Target, phosphocarrier protein HPr from Mycoplasmatota: MKQHRFVISSKEGLHARPAAKLSQLASTYQDRIDIIYEDCQMTLKSIIGVMSLGIPEGAEFYIQVEGRNEDEMISRVQNLLLEEGLIE
Starting antibody Fv, heavy (VH) and light (VL) chains: VH: QVQLQQSGPGLVKPSQTLSLTCGISGDSVDSDGLLWNWLRQSPSRGLEWLGRTLYVDTWINDYAVSMKSRITINPDTSRNQFSLQLNSVTPEDTAVYYCARFVGRTSGAGPQLGSVWGRGTLVTVSS VL: QSVLTQPPSASGTPGQRVTISCSGSSSNIGNSGVNWYQQVPGKPPKLLIYYNSRRQSGVSDRFSGSKSGTSASLAISGLQSEDEADYYCEALESNEDDLVFGGGTKLTVL

Here is the predicted structure of the unmutated complex.
Amino acid sequence: MKQHRFVISSKEGLHARPAAKLSQLASTYQDRIDIIYEDCQMTLKSIIGVMSLGIPEGAEFYIQVEGRNEDEMISRVQNLLLEEGLIE
Amino acid sequence: QVQLQQSGPGLVKPSQTLSLTCGISGDSVDSDGLLWNWLRQSPSRGLEWLGRTLYVDTWINDYAVSMKSRITINPDTSRNQFSLQLNSVTPEDTAVYYCARFVGRTSGAGPQLGSVWGRGTLVTVSS
Amino acid sequence: QSVLTQPPSASGTPGQRVTISCSGSSSNIGNSGVNWYQQVPGKPPKLLIYYNSRRQSGVSDRFSGSKSGTSASLAISGLQSEDEADYYCEALESNEDDLVFGGGTKLTVL
């Protein structure tokens, strides 16, 4: 099990478009991958769940991966967040 | 201001298809990240989510597991509406049907997980 | 059978505090934010609380929400006659992306 902390730097926060891209990436992962924000933990594979979090600029959240190739999956999530301008 | 106007027949015979339409004013059915839902409510089953359509680079349709074999939700950008078709209805499908717009959350200001609901349409399934 | 369990009724007198419970599981409340809706007879539901404890714009601060584990609670302080309504909890069934609701609680103001 691996958990990685991210902080949103985008003024729009984790809005619909990057939320959709994250859930699509997560859906390629065969094992468990979750997003954790405040007291809520939910599958990163759910576009509706991720959108409903409404994570704002400056907020921290975690991605938790439990399965095969955990480090690779964390790296893919990090690269996507960088490409979408959500983190620095 | 966003308003939803429902239309469709109030009486449907068993084994036929229930068809409802939800017209949208003040918003666009293809706006990114807006969720266009159908729900229903009956005394025996309470409030049930049936399914949704949304546009994020492509159309995504999600249906309740219990309804997947019988349900279709279609967006129509030219008429700015979305429809519900429920096949092979029985009297157990008698309910008040609602369309609703849901939005994602942002912390602090702006739209929250707000919901704009249609007025509801009573659909009775009876011979 | 509703997926989330609520008491079918609750009551209180004006000025008192009343709470309404909502019990779920690790696949819904345990893994999702909880929303609360108020429904006055003859009208569609109205969102009160979202993401466990956040009030929707325009909702009185007499309404508050909380979540612990697989259970959630709506509290109404300073109870008023206009609070008499049905109340529903809602969560996301994270494995299937379905919205799931409680069976509703009819609140009576005595």

The structures and the binding outcomes described here are all computed; none of them was measured in an experiment.

HPr is a small protein that passes phosphate along the bacterial sugar-uptake pathway by way of His15. The antibody sits over two of its helices, one carrying Ala16, Arg17, Ala20 and Lys21, the other running from Ile47 to Leu53, and over the strand from Cys40 to Thr43. Ile48 is the greasy centre of the site, Arg17 and Lys21 give one side positive charge, and Glu38 lies near the light chain.

H: and L: mark heavy- and light-chain residues, numbered sequentially along each chain; residues without a prefix belong to the target. Each step mutates the parent, the best design so far.

## Step 1: H:D57E, L:G33S, L:L92M, L:D97H

In the starting design, H:Asp57 (CDR-H2) forms a salt bridge with Arg17. L:Gly33 (CDR-L1) only grazes Cys40 and Met42. In CDR-L3, L:Leu92 covers Ile48, while L:Asp97 hydrogen-bonds to Ser46 and rests against Ile48.

Together the four mutations are expected to make little difference, so the parent stays. H:Glu57 keeps the salt bridge, as its matching charge would suggest. L:Met92 spreads onto Met42 and Gly49, but L:His97 loses the hydrogen bond to Ser46, and L:Arg54 drops its salt bridge with Glu38.

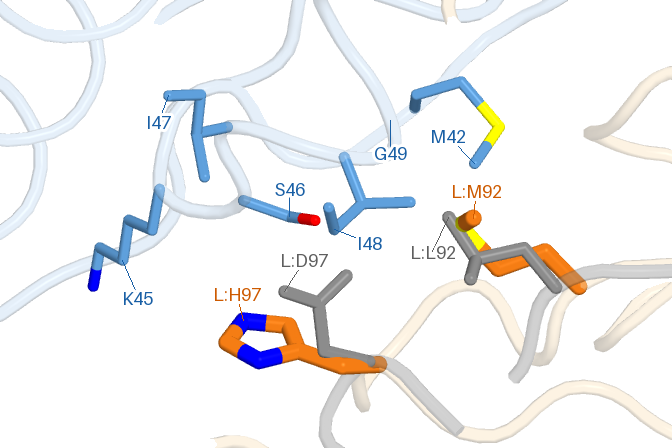
L:L92M and L:D97H near Met42, Ser46 and Ile48, with the old side chains gray, the new ones orange and the target blue. Only one of the repeated predictions is pictured each time, with dashes for its possible hydrogen bonds; some don't hold up in repeat predictions, and the text doesn't count them.

## Step 2: H:L54Y, H:A109R

H:Leu54, in CDR-H2, lies on Ile48. H:Ala109, in CDR-H3, has no steady contact with the target.

This pair is expected to help, and the double mutant becomes the parent. H:Tyr54 stays on Ile48, where its broad aromatic ring probably suits the greasy surface. H:Arg109 still finds no lasting partner. The two were not separated, so the gain can't be assigned to either.

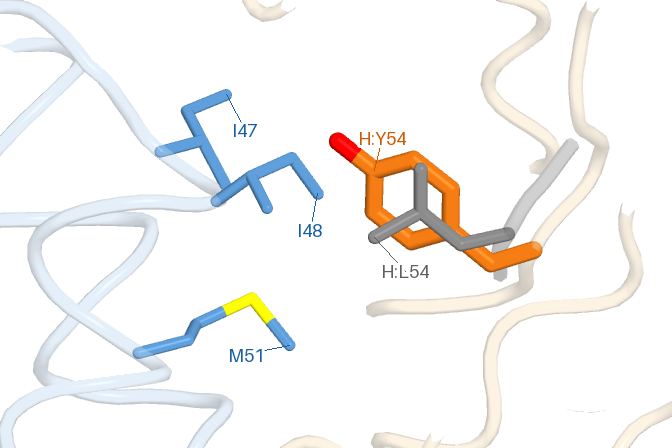
H:L54Y beside Ile47, Ile48 and Met51.

## Step 3: H:V56A, H:D57M, L:L92W, L:N95S

H:Val56 (CDR-H2) brushes Ala16, Arg17 and Ala20, and its neighbour H:Asp57 pairs with Arg17. L:Leu92 covers Ile48; L:Asn95, also in CDR-L3, touches nothing steadily.

The set is expected to hurt badly, and the parent is kept. The model no longer settles on a believable way of docking, so there are no new contacts to interpret. One likely contributor is H:D57M, since methionine has no charge to offer Arg17.

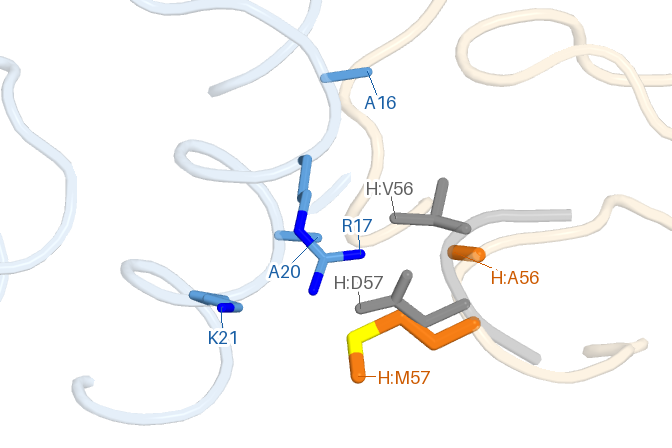
H:V56A and H:D57M, laid onto the parent's pose, near Ala16, Arg17, Ala20 and Lys21.

## Step 4: H:G33L, H:Y54V

H:Gly33, in CDR-H1, skims Ala16 and Met51. H:Tyr54 is the residue introduced in step 2, lying on Ile48.

Binding is expected to suffer severely, and the parent carries on. Again no dependable docked arrangement emerges. Valine is much smaller than tyrosine and has no ring, so it may leave Ile48 poorly covered, though the part played by H:Leu33 is unknown.

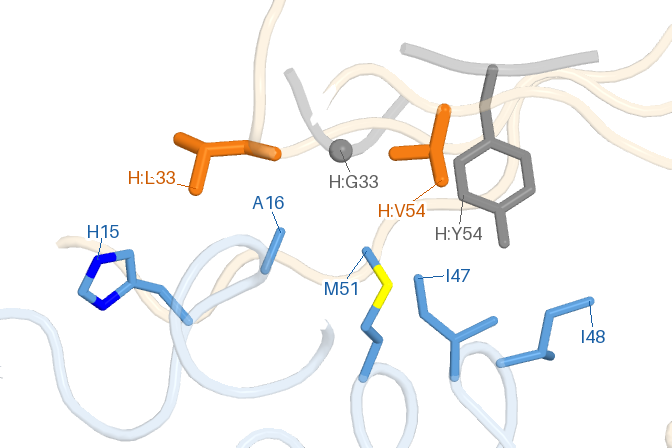
H:G33L and H:Y54V near Ala16, Ile47, Ile48 and Met51.

## Step 5: H:R52V, H:D57W

Both positions are in CDR-H2. H:Arg52 packs its long side chain on Ile48, and H:Asp57 holds Arg17 through a salt bridge.

A large loss is expected here too, leaving the parent in place. H:Val52 makes no steady contact, and H:Trp57 packs against Lys21 instead of pairing with Arg17. The antibody shifts, and H:Leu35, H:Tyr54 and L:Leu92 all come off Ile48. Losing the negative charge at position 57 probably contributes.

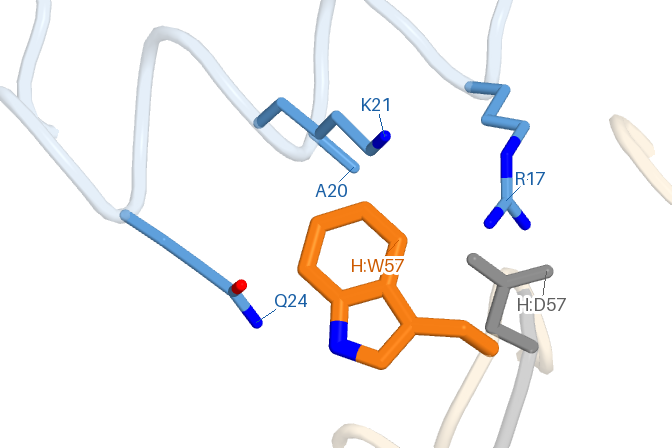
H:D57W near Arg17, Ala20, Lys21 and Gln24.

## Step 6: H:L113F, L:S94T

H:Leu113, in CDR-H3, has no steady target contact. L:Ser94, in CDR-L3, just reaches Thr43.

The pair is expected to help, and both mutations are carried forward. L:Thr94 now packs against Thr43, plausibly because of its extra methyl group. H:Phe113 only skims Ser52, while nearby H:Val103 settles on that same residue. Which mutation matters more remains open.

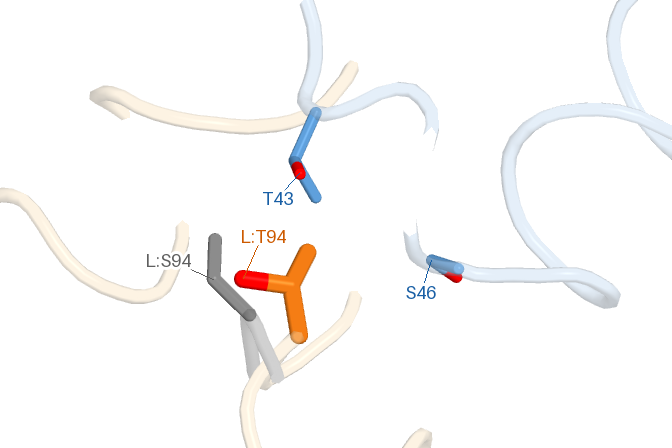
L:S94T beside Thr43 and Ser46.

## Step 7: H:D32S, H:R109H, H:F113W, L:L92Y

H:Asp32 (CDR-H1) lies close to Ala16 and Arg17, H:Arg109 skims Lys11 and Glu12, and H:Phe113 does the same to Ser52. L:Leu92 covers Ile48.

Taken together, these are expected to do serious harm, so the parent is unchanged. L:Tyr92 leaves Ile48 for Thr43, Lys45 and Ser46, with a hydrogen bond to the backbone of Lys45. H:Trp113 does gain Ile48, but H:Arg52 and H:Tyr54 lose it as the antibody moves. A bulky ring may simply fit less well than leucine at L:92.

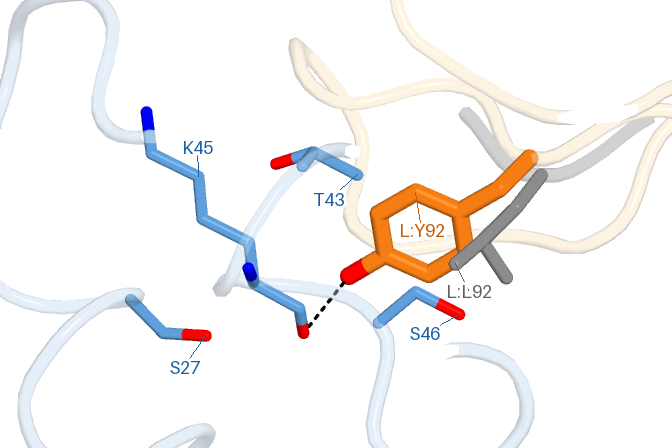
L:L92Y near Thr43, Lys45 and Ser46, with the old binder laid onto the new pose.

## Step 8: H:R109D, H:Q112A, L:S32K, L:N52E

H:Arg109 skims Lys11 and Glu12, and H:Gln112, also in CDR-H3, just meets Gly54. On the light chain, L:Ser32 (CDR-L1) grazes Cys40, Gln41 and Met42, and L:Asn52 (CDR-L2) lies near Asp39 and Cys40.

The combination is expected to hurt a great deal, and the parent stands. L:Lys32 reaches Ser46, but L:Glu52 brings a negative charge close to Asp39, and the likely repulsion is one plausible cause. L:Tyr51 also loses its hydrogen bonds to the backbone of Ser52 and Leu53.

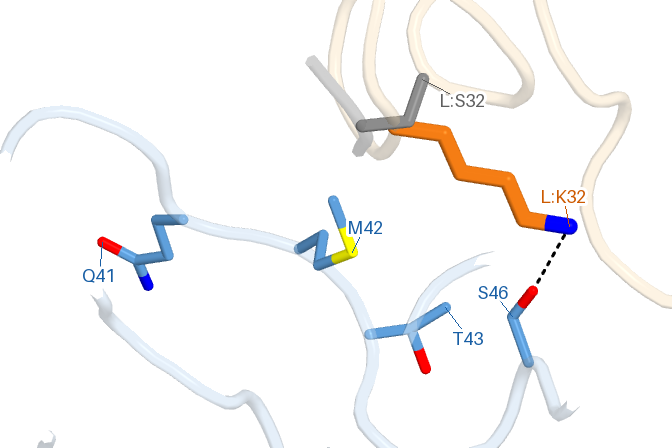
L:S32K near Gln41, Met42, Thr43 and Ser46.

## Step 9: H:D32Y, H:R109L, L:G33S, L:D97Y

H:Asp32 and H:Arg109 make only light contacts, with Ala16 and Arg17 and with Lys11 and Glu12 respectively. L:Gly33 grazes Cys40 and Met42. L:Asp97 hydrogen-bonds to Ser46 and packs against Ile48.

No real change is expected, and the parent is retained. L:Tyr97 spreads over Thr43, Ser46, Ile48 and Gly49, and H:Tyr32 packs on Ala16 and Arg17. Against that, H:Asp57 loses its salt bridge with Arg17. Wider aromatic contact may be offsetting lost charge pairing.

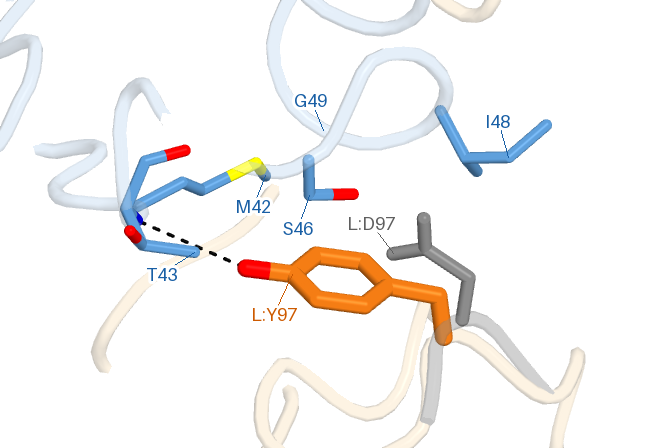
L:D97Y near Thr43, Ser46, Ile48 and Gly49, with the old binder laid onto the new pose.

## Step 10: H:R52E, H:Y54E, L:G33P, L:Y51L

H:Arg52 and H:Tyr54 both lie on Ile48. L:Gly33 grazes Cys40 and Met42. L:Tyr51, in CDR-L2, packs on Ser52 and Leu53 and hydrogen-bonds to the backbone of Ser52, Leu53 and Gly54.

Expect a steep loss from this group; the parent remains. L:Leu51 keeps the packing but cannot make the hydrogen bonds. H:Glu52 merely skims Ile47 and Ile48, and H:Glu54 moves to Ile47. Two negative charges beside greasy isoleucines are a probable part of the problem.

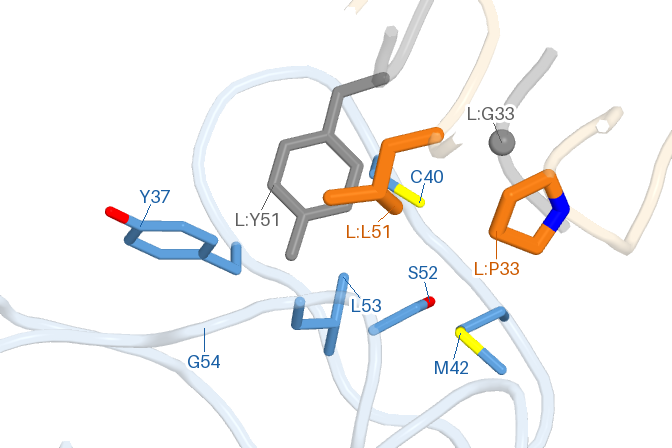
L:Y51L and L:G33P near Tyr37, Met42, Ser52 and Leu53.

## Step 11: H:V56I, H:G104F, H:Q112R, L:R54K

H:Val56 packs on Ala16. H:Gly104, in CDR-H3, has no steady contact, and H:Gln112 barely meets Gly54. L:Arg54 (CDR-L2) forms a salt bridge with Glu38.

This group is expected to help, and all four mutations enter the parent. H:Ile56 covers Ala16, Arg17 and Ala20, while H:Phe104 packs on Ile48, Met51 and Ser52. H:Asp57 adds a salt bridge with Lys21. L:Lys54 keeps its charge yet loses Glu38, and H:Arg112 touches nothing steadily. The added greasy surface is the likeliest source of the gain, but no single mutation can claim it.

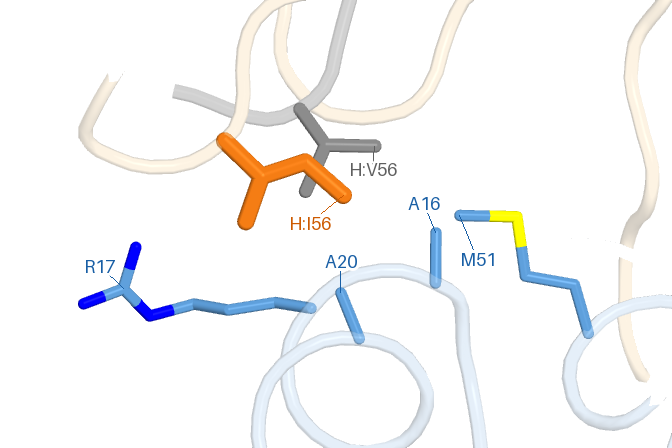
H:V56I near Ala16, Arg17, Ala20 and Met51.

## Step 12: H:S31T, H:F102E

Neither H:Ser31 (CDR-H1) nor H:Phe102 (CDR-H3) has a steady contact with the target.

Even so, the pair is expected to hurt badly, and the parent is kept. The new residues touch nothing steadily either, but the antibody shifts: H:Asp32 loses Arg17, H:Phe104 leaves Ile48 and H:Thr106 leaves Gly54. Direct contacts don't explain this. Perhaps a charge in place of an aromatic ring disturbs the CDR-H3 loop itself.

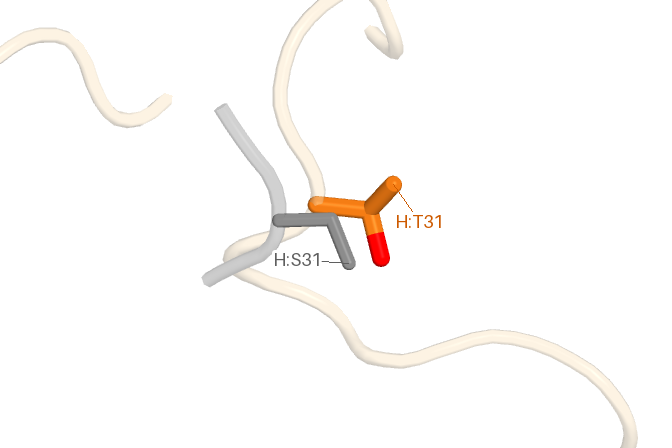
H:S31T, with the old binder laid onto the new pose and no target residue close enough to be drawn.

## Step 13: H:D32E, L:S32M

H:Asp32 now forms a salt bridge with Arg17. L:Ser32 has no steady contact.

The expected effect is close to nil, so the parent stays. H:Glu32 preserves the salt bridge, as its like charge allows, and L:Met32 packs on Met42 and Gly49. That extra contact brings no predicted advantage.

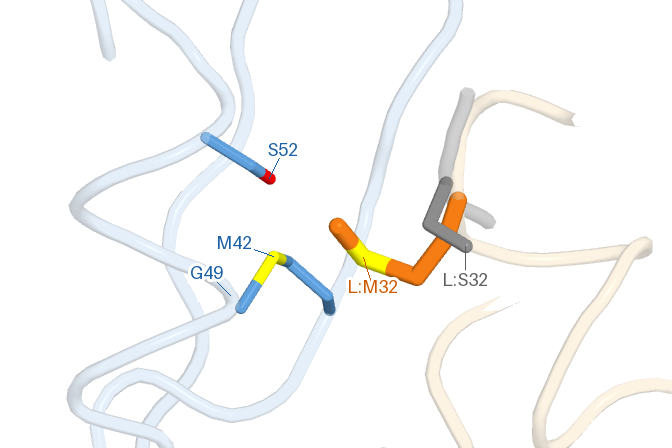
L:S32M near Met42, Gly49 and Ser52.

## Step 14: H:D32E, H:I60L

H:Asp32 pairs with Arg17, and H:Ile60, in CDR-H2, skims Gln24 and Ile47.

Once more the design is expected to perform much as before, and the parent holds. H:Glu32 keeps its salt bridge, again consistent with the conserved charge. H:Leu60 loses its light contacts, and H:Asp57 lets go of Lys21 without a clear predicted penalty.

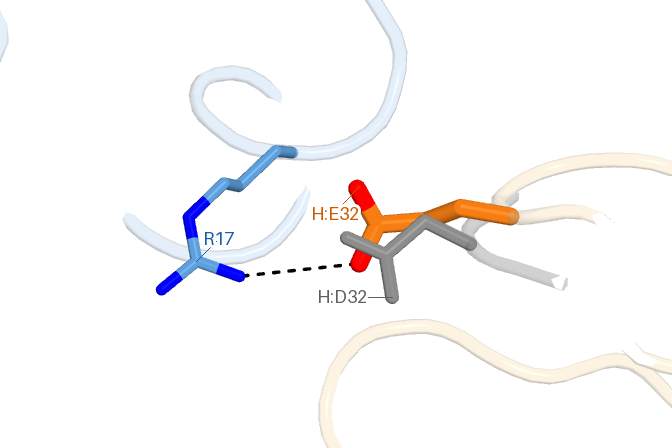
H:D32E beside Arg17.

## Step 15: H:D32G, H:L35N, H:D57F, L:Y51R

H:Asp32 pairs with Arg17, and H:Asp57 with both Arg17 and Lys21. H:Leu35, in CDR-H1, packs on Ile48. L:Tyr51 lightly touches Cys40, Ser52 and Leu53.

These changes are expected to hurt severely, and the parent survives. L:Arg51 gains a salt bridge with Glu38 and a hydrogen bond to the backbone of Leu53. On the heavy chain, H:Gly32 and H:Asn35 make no steady contact, and H:Phe57 packs on Arg17 and Lys21 without pairing with them. Removing two negative charges facing a positive patch is a reasonable suspect.

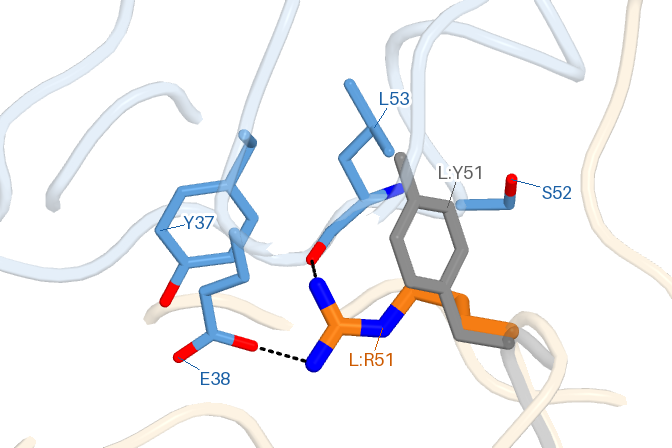
L:Y51R near Tyr37, Glu38, Ser52 and Leu53, with the old binder laid onto the new pose.

## Step 16: H:L35V, H:R52F, H:F104S, H:S107R

H:Leu35 and H:Arg52 pack on Ile48, and H:Phe104 covers Ile48, Met51 and Ser52. H:Ser107, in CDR-H3, skims Pro56.

Substantial harm is expected, and the parent goes on unchanged. H:Arg107 gains a salt bridge with Glu12, and H:Phe52 covers Ile47 and Ile48. But H:Val35 moves to Met51, H:Ser104 ends up on Ala16, and H:Asp57 loses Arg17. Small, polar serine probably cannot replace the greasy cover of phenylalanine.

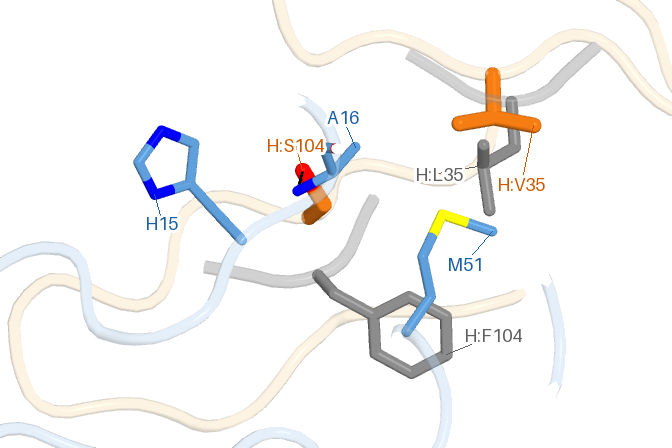
H:F104S and H:L35V near His15, Ala16 and Met51, with the old binder laid onto the new pose.

## Step 17: H:F102E, L:S32M

Neither H:Phe102 nor L:Ser32 has a steady contact in the parent. Each mutation has appeared before, with a different partner.

Together they are expected to hurt badly, so the parent is retained. L:Met32 packs on Ser52 and Leu53, while H:Leu35 leaves Ile48 and H:Thr106 leaves Gly54 and Pro56. Since L:S32M was tolerated in step 13, suspicion falls on H:F102E, though the contacts show no direct cause.

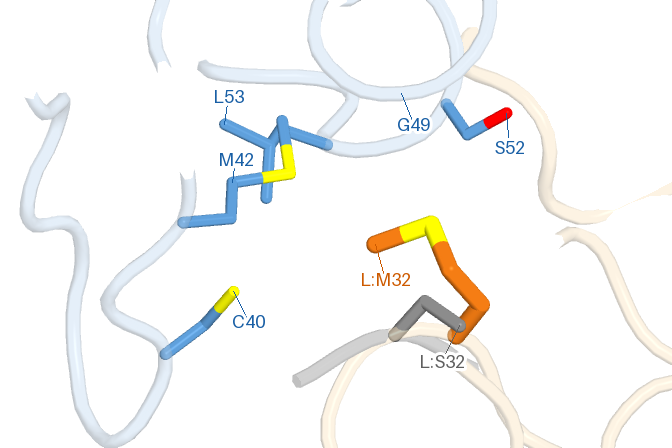
L:S32M near Met42, Gly49, Ser52 and Leu53.

## Step 18: H:G33I, H:G108F

H:Gly33 grazes Ala16, and H:Gly108, in CDR-H3, skims Pro56.

The outcome is expected to be about level with the parent, which therefore stays. H:Ile33 packs on Ala16, Arg17 and Met51, but H:Ile56 loses Ala16, so the new greasy contact may largely replace an old one. H:Phe108 still only skims Pro56.

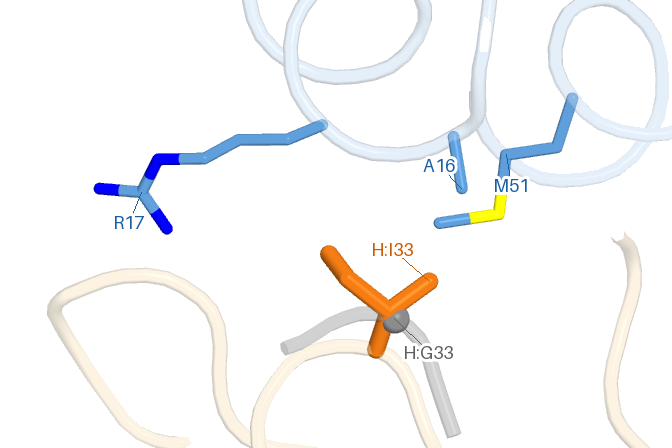
H:G33I near Ala16, Arg17 and Met51.

## The final design and what the site wants

The last parent, set in step 11, is the overall best, and is predicted to bind far better than the starting design: VH: QVQLQQSGPGLVKPSQTLSLTCGISGDSVDSDGLLWNWLRQSPSRGLEWLGRTYYIDTWINDYAVSMKSRITINPDTSRNQFSLQLNSVTPEDTAVYYCARFVFRTSGRGPRFGSVWGRGTLVTVSS VL: QSVLTQPPSASGTPGQRVTISCSGSSSNIGNSGVNWYQQVPGKPPKLLIYYNSKRQSGVSDRFSGSKSGTSASLAISGLQSEDEADYYCEALETNEDDLVFGGGTKLTVL

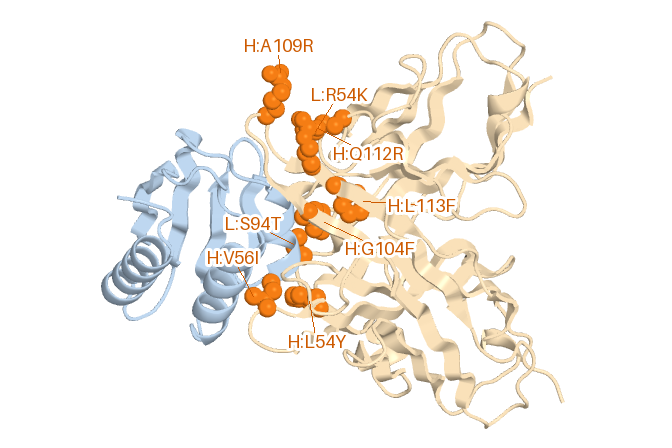
The whole final complex, target pale blue and binder pale orange, with the side chains that differ from the start as orange spheres.

The predictions favor a greasy heavy-chain surface over Ile48 and its helix. H:Leu35, H:Arg52, H:Tyr54 and H:Phe104 all pack there, with L:Leu92 joining from the light chain. At H:54, tyrosine looks preferable to leucine, valine or glutamate. At L:92, methionine is tolerated, while tryptophan and tyrosine appear only in failing groups. H:Ile56 suits the small alanines of the other helix.

Beside them, Arg17 and Lys21 call for negative charge. Aspartate or glutamate serves at H:32 and H:57, whereas every uncharged residue tried at H:57 came in a group expected to hurt. H:32 is less strict, since tyrosine passed in one combination.

On the light chain, L:Asp97 hydrogen-bonds to Ser46, though histidine and tyrosine were tolerated there in mixed groups. L:Thr94 packs on the strand, and extra negative charge near Asp39 is best avoided.

H:Phe102 deserves protection even though it has no steady target contact: both pairs containing H:F102E are predicted to fail. Most mutations were tested in company, so these are leanings, not isolated effects. New contacts alone are a poor guide, because several failing groups gained salt bridges or packing while losing cover over Ile48.